A minibinder against molybdopterin-guanine dinucleotide biosynthesis protein B

The site on this Coriobacteriia protein poses a mixed chemical problem: charges of both signs sit beside small hydrophobic side chains and glycine-rich loop backbone, all within reach of one binder.

Target sequence: MSLTDTSIPAVAFVGRSGSGKTTLLEKLITELVSRGIKVGSVKHHSHVGFEIDYEGKDSWRHRQAGSSFVVVASPDQIAIVKKLDQELAVEEILAKMDAVDLILVEGYRHSSLPTIELFRSGNPKDVGRELGGEGNQIIAVVTDIPVIEQEARAQGIKLFKYENILEIASFIEQSFLSIMA

Starting binder, 67 residues: MNPYLKKANQLFREGGRFLKPLGQFFEQLAKDPGNKELQQFIKLVMEEYEETKAEYEENYAKYLASQ

Co-folded model of the target and the binder:
């Protein structure tokens, strides 16, 4: 079986901590789903030792006992917690996903994915930053910082404000889902 | 270009770009010196500026070591 047969489009959202990625993605998922689009998502946690299940859950107890591959299955859901010896590339994770029309990725700044970059004026970490700088995959920017807006315009990169949820969703749909538009 | 040098050059440019906004924030604070939210924001921006300079130094050192 080849997981590489899927061509589910994926777009990454990158930004420093506090840039508002999760909030933006929540709103975008809500809007895209309201349009009838089945949305998958991936979130990058870059720190070792992250825990997905809660203390006291049966699955947590299995992991604490030493299980390195735990599956919890119900009639309508499946959850998988697998211990890794090496971090998976985002492309490997995407290849395992199915039953969705579009995948939104939070993080993975150094992937080869088409990328939307976020800069927020209320985030101290975004002051002084420049648009892009690594990789050439930036297809749009979401920002309220004037110098970043100027850079986007100078580079011909699509520019949105954080409140432009409908417009960002339409841009994503047109860019990745509409072949007959 | 060497990837450490490329990153160092980017960080050097970013470091310089902190200065104008910081000047503006200090001018705003001078007009409202009891503004604790602005005081904290400026502190955090200055910390980020210092971290950016430190990251520049690290990448430039790696560039030199790679010669």
């Amino acid at each position: 079986m080849s997981l590489t047969d899927t061509s589910i489009p994926a777009v990454a959202f990158v930004g420093r901590s506090g840039s508002g990625k999760t909030t933006l993605l929540e709103k975008l998922i809500t809007e895209l789903v309201s349009r009838g689009i089945k949305v998958g998502s991936v979130k990058h946690h870059s720190h070792v030792g992250f825990e997905i299940d809660y203390e006291g859950k049966d699955s947590w107890r299995h992991r604490q006992a030493g299980s390195s591959f735990v599956v919890v299955a119900s009639p309508d859901q499946i959850a998988i917690v697998k211990k890794l010896d090496q971090e998976l590339a985002v492309e490997e994770i995407l290849a395992k996903m199915d039953a969705v029309d579009l995948i939104l990725v939070e993080g993975y700044r150094h992937s080869s994915l088409p990328t939307i970059e976020l800069f927020r004026s209320g985030n101290p970490k975004d002051v002084g930053r420049e648009l892009g700088g690594e990789g050439n995959q930036i297809i749009a920017v979401v920002t309220d910082i004037p110098v970043i807006e100027q850079e986007a315009r100078a580079q011909g990169i699509k520019l949105f404000k954080y409140e432009n949820i409908l417009e960002i969703a339409s841009f994503i749909e047109q860019s990745f889902l509409s072949i007959m538009a | 270009m060497n990837p450490y040098l490329k990153k160092a050059n980017q960080l050097f440019r970013e470091g310089g770009r902190f200065l104008k906004p910081l000047g503006q924030f200090f001018e705003q604070l001078a007009k409202d010196p009891g503004n604790k939210e602005l005081q904290q924001f400026i502190k955090l921006v200055m910390e980020e500026y210092e971290e950016t300079k430190a990251e520049y130094e690290e990448n430039y050192a790696k560039y030199l070591a790679s010669q």

Binder helix 1 runs along target residues Val127 to Glu134, while helix 2 meets the target's Pro124 and the basic Arg16, Lys125 and Arg129. Every structure and outcome here is a model's prediction, untested by experiment. Edits always name binder residues, and each candidate is built on and compared with the best design so far.

The first candidate combines Glu14Lys, Phe41Leu and Glu48Arg, which greatly lower predicted affinity. Both glutamates originally form salt bridges with target Arg129, and Phe41 rests on target Gly122 and Pro124. The model cannot place the edited binder reliably. Charge repulsion is a plausible cause, though the edits cannot be separated, and all are dropped.

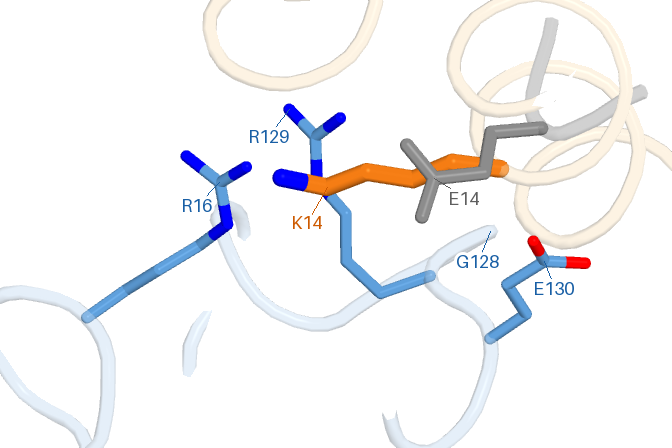
Glu14Lys, overlaid on the earlier pose near target Arg16 and Gly128 to Glu130, with the old side chain gray, the new one orange and target residues blue. In every panel, a dashed line is a polar contact in that particular model; only those that persist from model to model count as bonds in the text.

Pro3Lys appears inconsequential for predicted binding. Neither residue at this early helix 1 position keeps steady contact with the target. Binder Gln10 picks up a contact with target Gly133, to no evident benefit, and Pro3 stays.

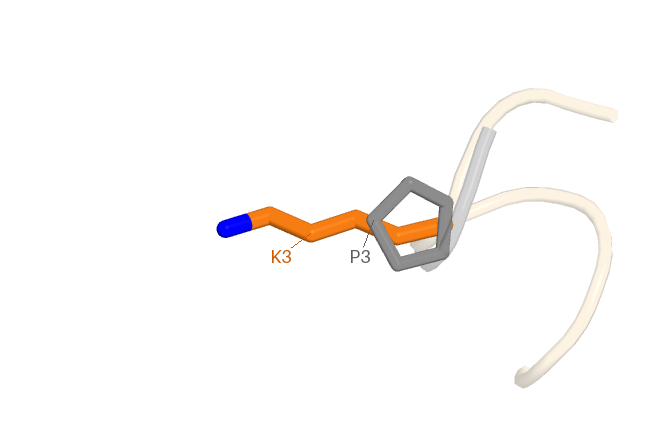
Pro3Lys, with no target residue close enough to draw.

With Arg17Glu, Val45Ile and Glu48Ala, the predicted complex is likely much looser. Arg17 normally pairs with target Glu130 and Glu151, Val45 touches target Pro124 and Val127, and Glu48 pairs with the basic cluster. No dependable binding mode emerges, perhaps because charge pairing is disrupted on both helices. The set is discarded.

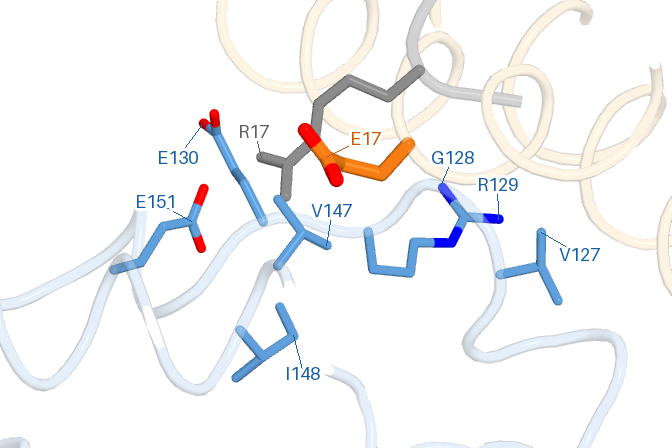
Arg17Glu, overlaid on the earlier pose near target Arg129, Glu130, Val147 and Glu151.

In terms of predicted binding, Phe18Asp is a large step backward. The helix 1 ring lies across target Val127, Gly128 and Arg129, whereas the aspartate version has no clear placement. A short, charged group probably cannot replace that broad nonpolar cover, even with an arginine nearby.

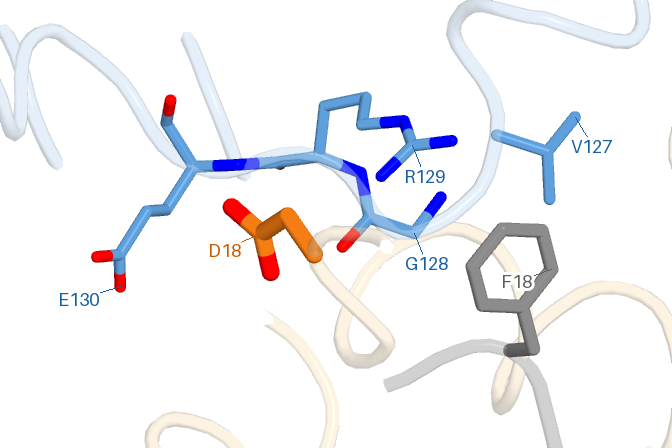
Phe18Asp, overlaid on the earlier pose near target Val127 to Glu130.

Against the best design so far, Phe25Tyr raises predicted affinity. Phenylalanine at this helix 1 position leans on target Val127. Tyrosine, which adds a hydroxyl to the ring, only grazes it, and binder Glu48 loses its salt bridge to target Arg16. These contacts do not explain the gain. Tyr25 is carried forward.

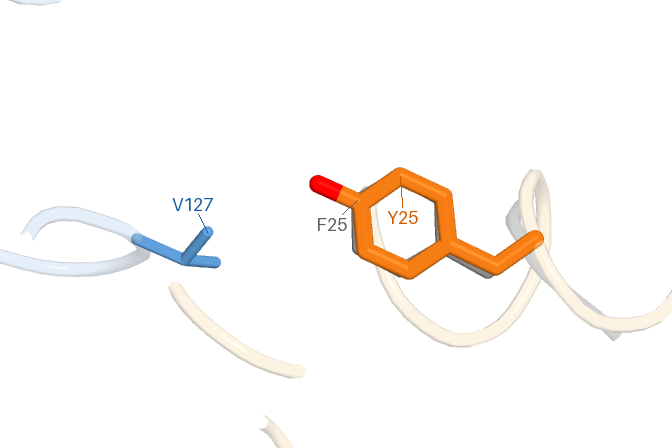
Phe25Tyr beside target Val127.

Pro21Ala appears beneficial to modelled binding. Alanine makes less contact with target Val127 than proline does, but the bridge from binder Glu48 to target Arg16 returns. Proline lacks the backbone NH that a helix uses for hydrogen bonding, so alanine may let helix 1 settle more regularly. Ala21 is kept.

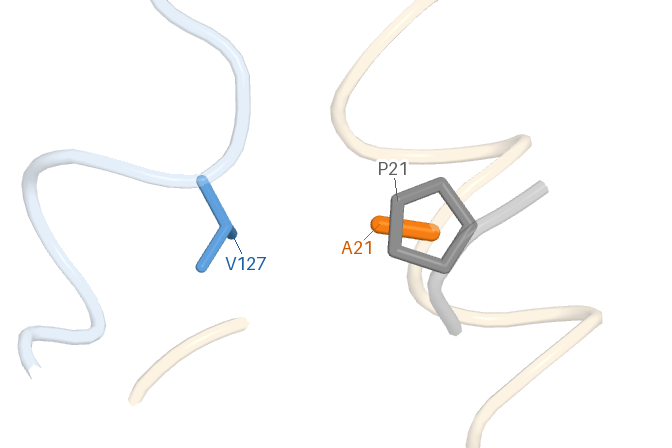
Pro21Ala beside target Val127.

The complex bearing Leu44Asp is predicted to be far looser. Leucine on helix 2 sits against target Pro124, and with aspartate the binder's position becomes uncertain. A proline ring offers a carboxylate no partner, which probably makes the charge costly to bury. Leu44 remains.

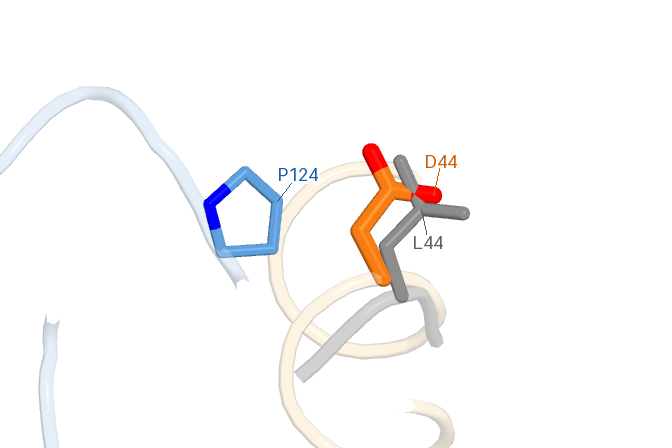
Leu44Asp, overlaid on the earlier pose near target Pro124.

For predicted binding, Phe41Tyr is a step backward. Phenylalanine on helix 2 covers target Gly122, Asn123 and Pro124. Tyrosine gains a hydrogen bond to the backbone of target Ser121 but loses Asn123, while binder Gln10 gains contact with target Glu130. The new bond may not repay the altered packing, and Phe41 is retained.

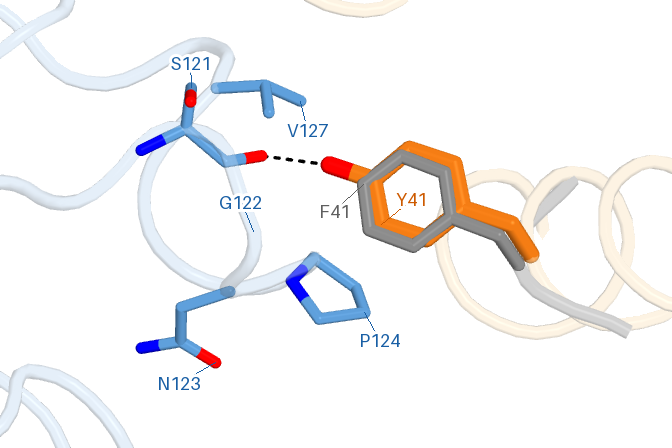
Phe41Tyr near target Ser121 to Pro124 and Val127.

Relative to the best design so far, Phe18Thr sharply lowers computed affinity. Threonine hydrogen-bonds to the backbone of target Val127 but gives up the ring's packing along Val127 to Arg129. Binder Glu48 also gains contact with target Pro124 and loses Arg16. As with aspartate, a small polar residue seems unable to stand in for Phe18, which stays.

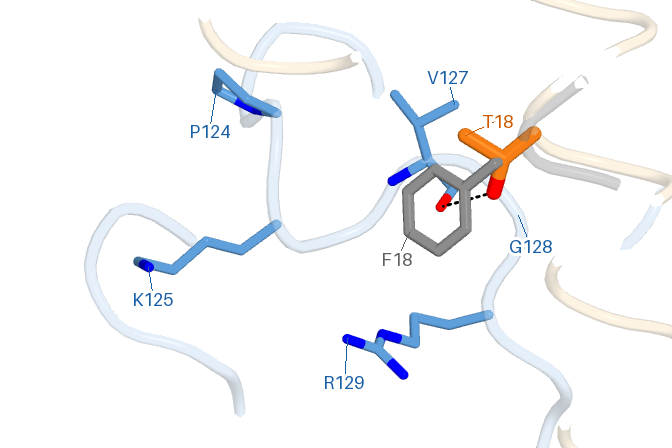
Phe18Thr near target Pro124, Lys125 and Val127 to Arg129.

Glu48Ile appears highly detrimental to predicted binding. Glutamate bridges from helix 2 to target Arg16, Lys125 and Arg129. Isoleucine instead touches target Pro124, and the binder adopts a different pose. This suggests that the negative charge helps fix the binder's orientation, and the edit is dropped.

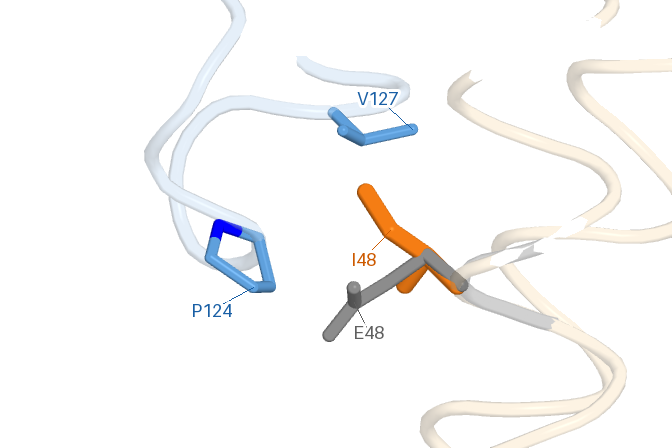
Glu48Ile near target Pro124 and Val127, with the old binder overlaid on the new pose.

With Gln10Arg, Gly16Ile and Leu44Asp, the modelled complex is likely much looser. Before the edits, Gln10 touches target Gly133, Gly16 has no lasting contact and Leu44 meets target Pro124. Afterwards there is no trustworthy placement. Leu44Asp alone has a similar effect, so this discarded candidate says little about the other two edits.

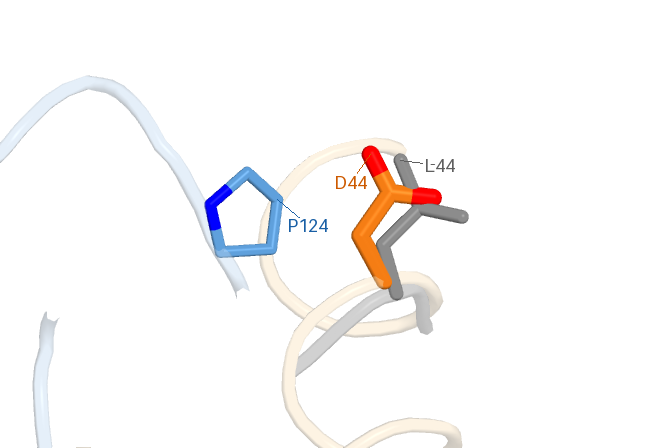
Leu44Asp, overlaid on the earlier pose beside target Pro124.

In terms of predicted binding, Gln10Arg with Gly15Leu and Ala54Lys is an improvement. Arg10 keeps glutamine's contact with target Gly133, and also lies against Glu130 and hydrogen-bonds to its backbone. Binder Glu14 no longer sits close to the like charge of Glu130, and Ala21 settles against target Val127. Positions 15 and 54 make no steady target contact before or after, though replacing glycine may stabilize helix 1. No single edit can be credited, and all three are carried forward.

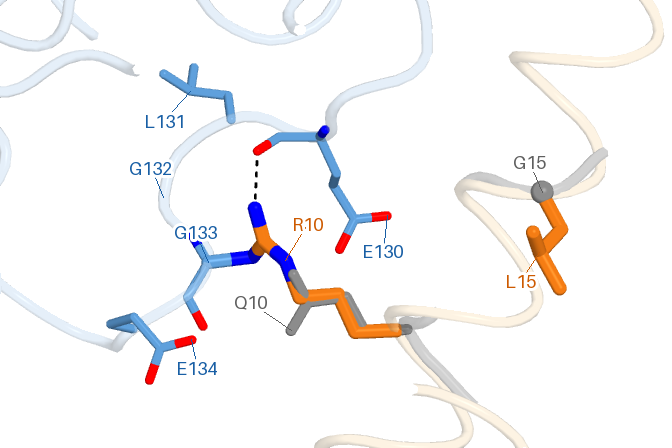
Gln10Arg and Gly15Leu, with target Glu130 to Glu134.

From this new baseline, Glu48Arg greatly lowers predicted affinity. Arginine still touches target Lys125, but the salt bridges to the basic cluster vanish, and binder Ala21 leaves target Val127. Since both a neutral and a positive replacement fare badly, the lost negative charge is the likely cause. Glu48 stays.

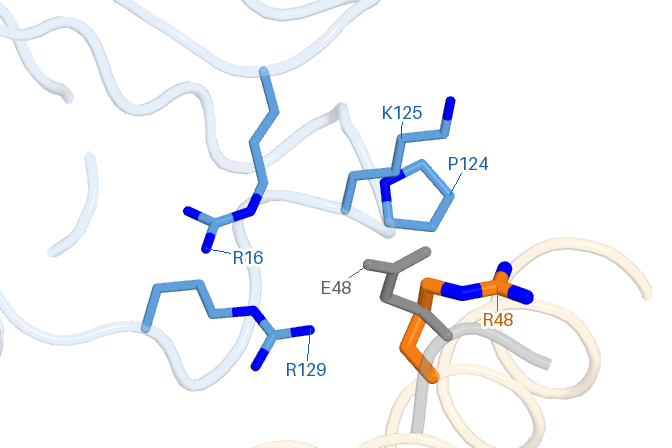
Glu48Arg near target Arg16, Pro124, Lys125 and Arg129.

Tyr25Glu appears very detrimental to computed binding. In the best design so far the tyrosine does rest on target Val127, while the glutamate version finds no convincing arrangement. The valine probably suits either aromatic ring better than a carboxylate, and Tyr25 is retained.

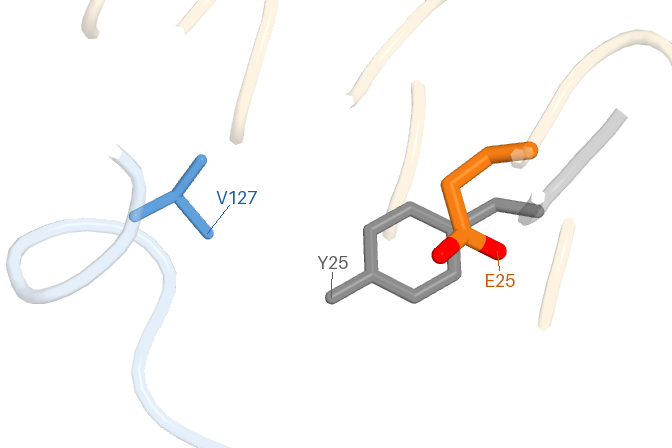
Tyr25Glu beside target Val127.

The complex bearing Arg17Val is predicted to be much looser. Arginine reaches from helix 1 across target Gly128, Glu130 and Val147, hydrogen-bonds to the Arg129 backbone and pairs with Glu151. With valine the docking is unresolved, presumably because it has neither the reach nor the charge. Arg17 remains.

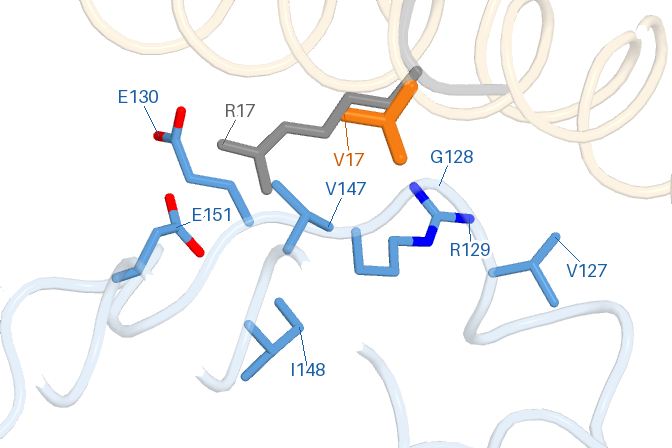
Arg17Val, overlaid on the earlier pose near target Arg129, Glu130, Val147 and Glu151.

For predicted binding, Ala21Gly with Gln24Glu and Lys54Ala is a large step backward. Of the original residues, only Ala21 steadily touches the target, at Val127, and the edited binder cannot be placed with confidence. Glycine removes that methyl group and may loosen helix 1, but its share of the loss is unknown. None of the edits is kept.

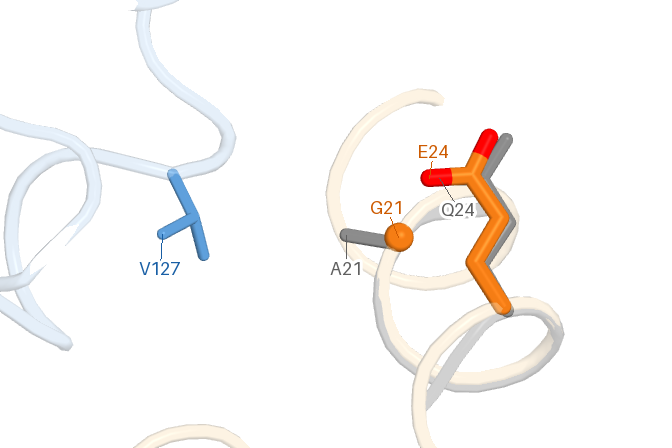
Ala21Gly and Gln24Glu, overlaid on the earlier pose near target Val127.

Compared with the best design so far, Ala21Tyr, Val45Lys and Thr52Gln steeply lower predicted affinity. Ala21 and Val45 both meet target Val127, Val45 also touches Pro124, and Thr52 hydrogen-bonds to target Arg129. The candidate yields no reliable pose and is dropped. Bulk and charge beside Val127 may be responsible, though no edit is isolated.

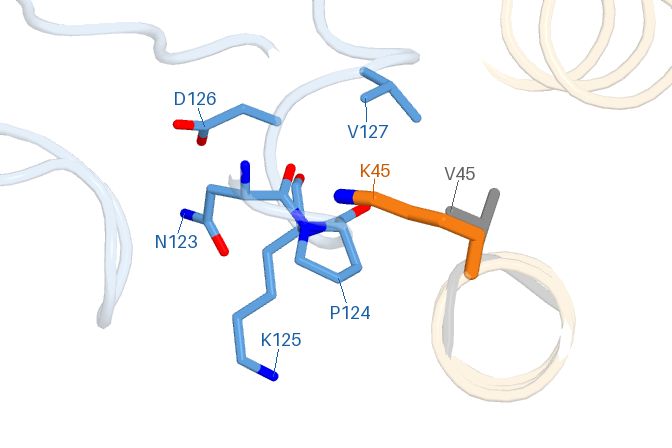
Val45Lys, overlaid on the earlier pose near target Asn123 to Val127.

The best design overall carries Gln10Arg, Gly15Leu, Pro21Ala, Phe25Tyr and Ala54Lys. It is predicted to bind far better than the start, with a confidently modelled interface.

Final sequence: MNPYLKKANRLFRELGRFLKALGQYFEQLAKDPGNKELQQFIKLVMEEYEETKKEYEENYAKYLASQ

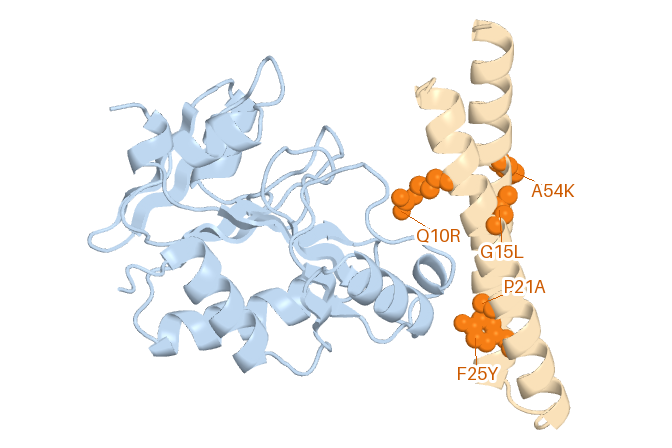
The final complex, with the target pale blue, the binder pale orange and side chains that differ from the start as orange spheres.

The predictions favor a binder that covers target Pro124 and Val127 with nonpolar surface and meets the flanking charges with their opposites. That means aromatic rings at binder positions 18, 25 and 41, with tyrosine preferred at 25 and phenylalanine at 41, plus leucine at 44 and alanine rather than proline at 21. Glu48 should face target Arg16, Lys125 and Arg129, and the long, positive Arg17 should reach target Glu151. Arg10, Arg13 and Glu14 around target Glu130, along with Val45 and Thr52, complete the interface, though none is tested alone. The predictions disfavor carboxylates at 18, 25 or 44, removing the charge at 17 or 48, and trading ring packing for a backbone hydrogen bond.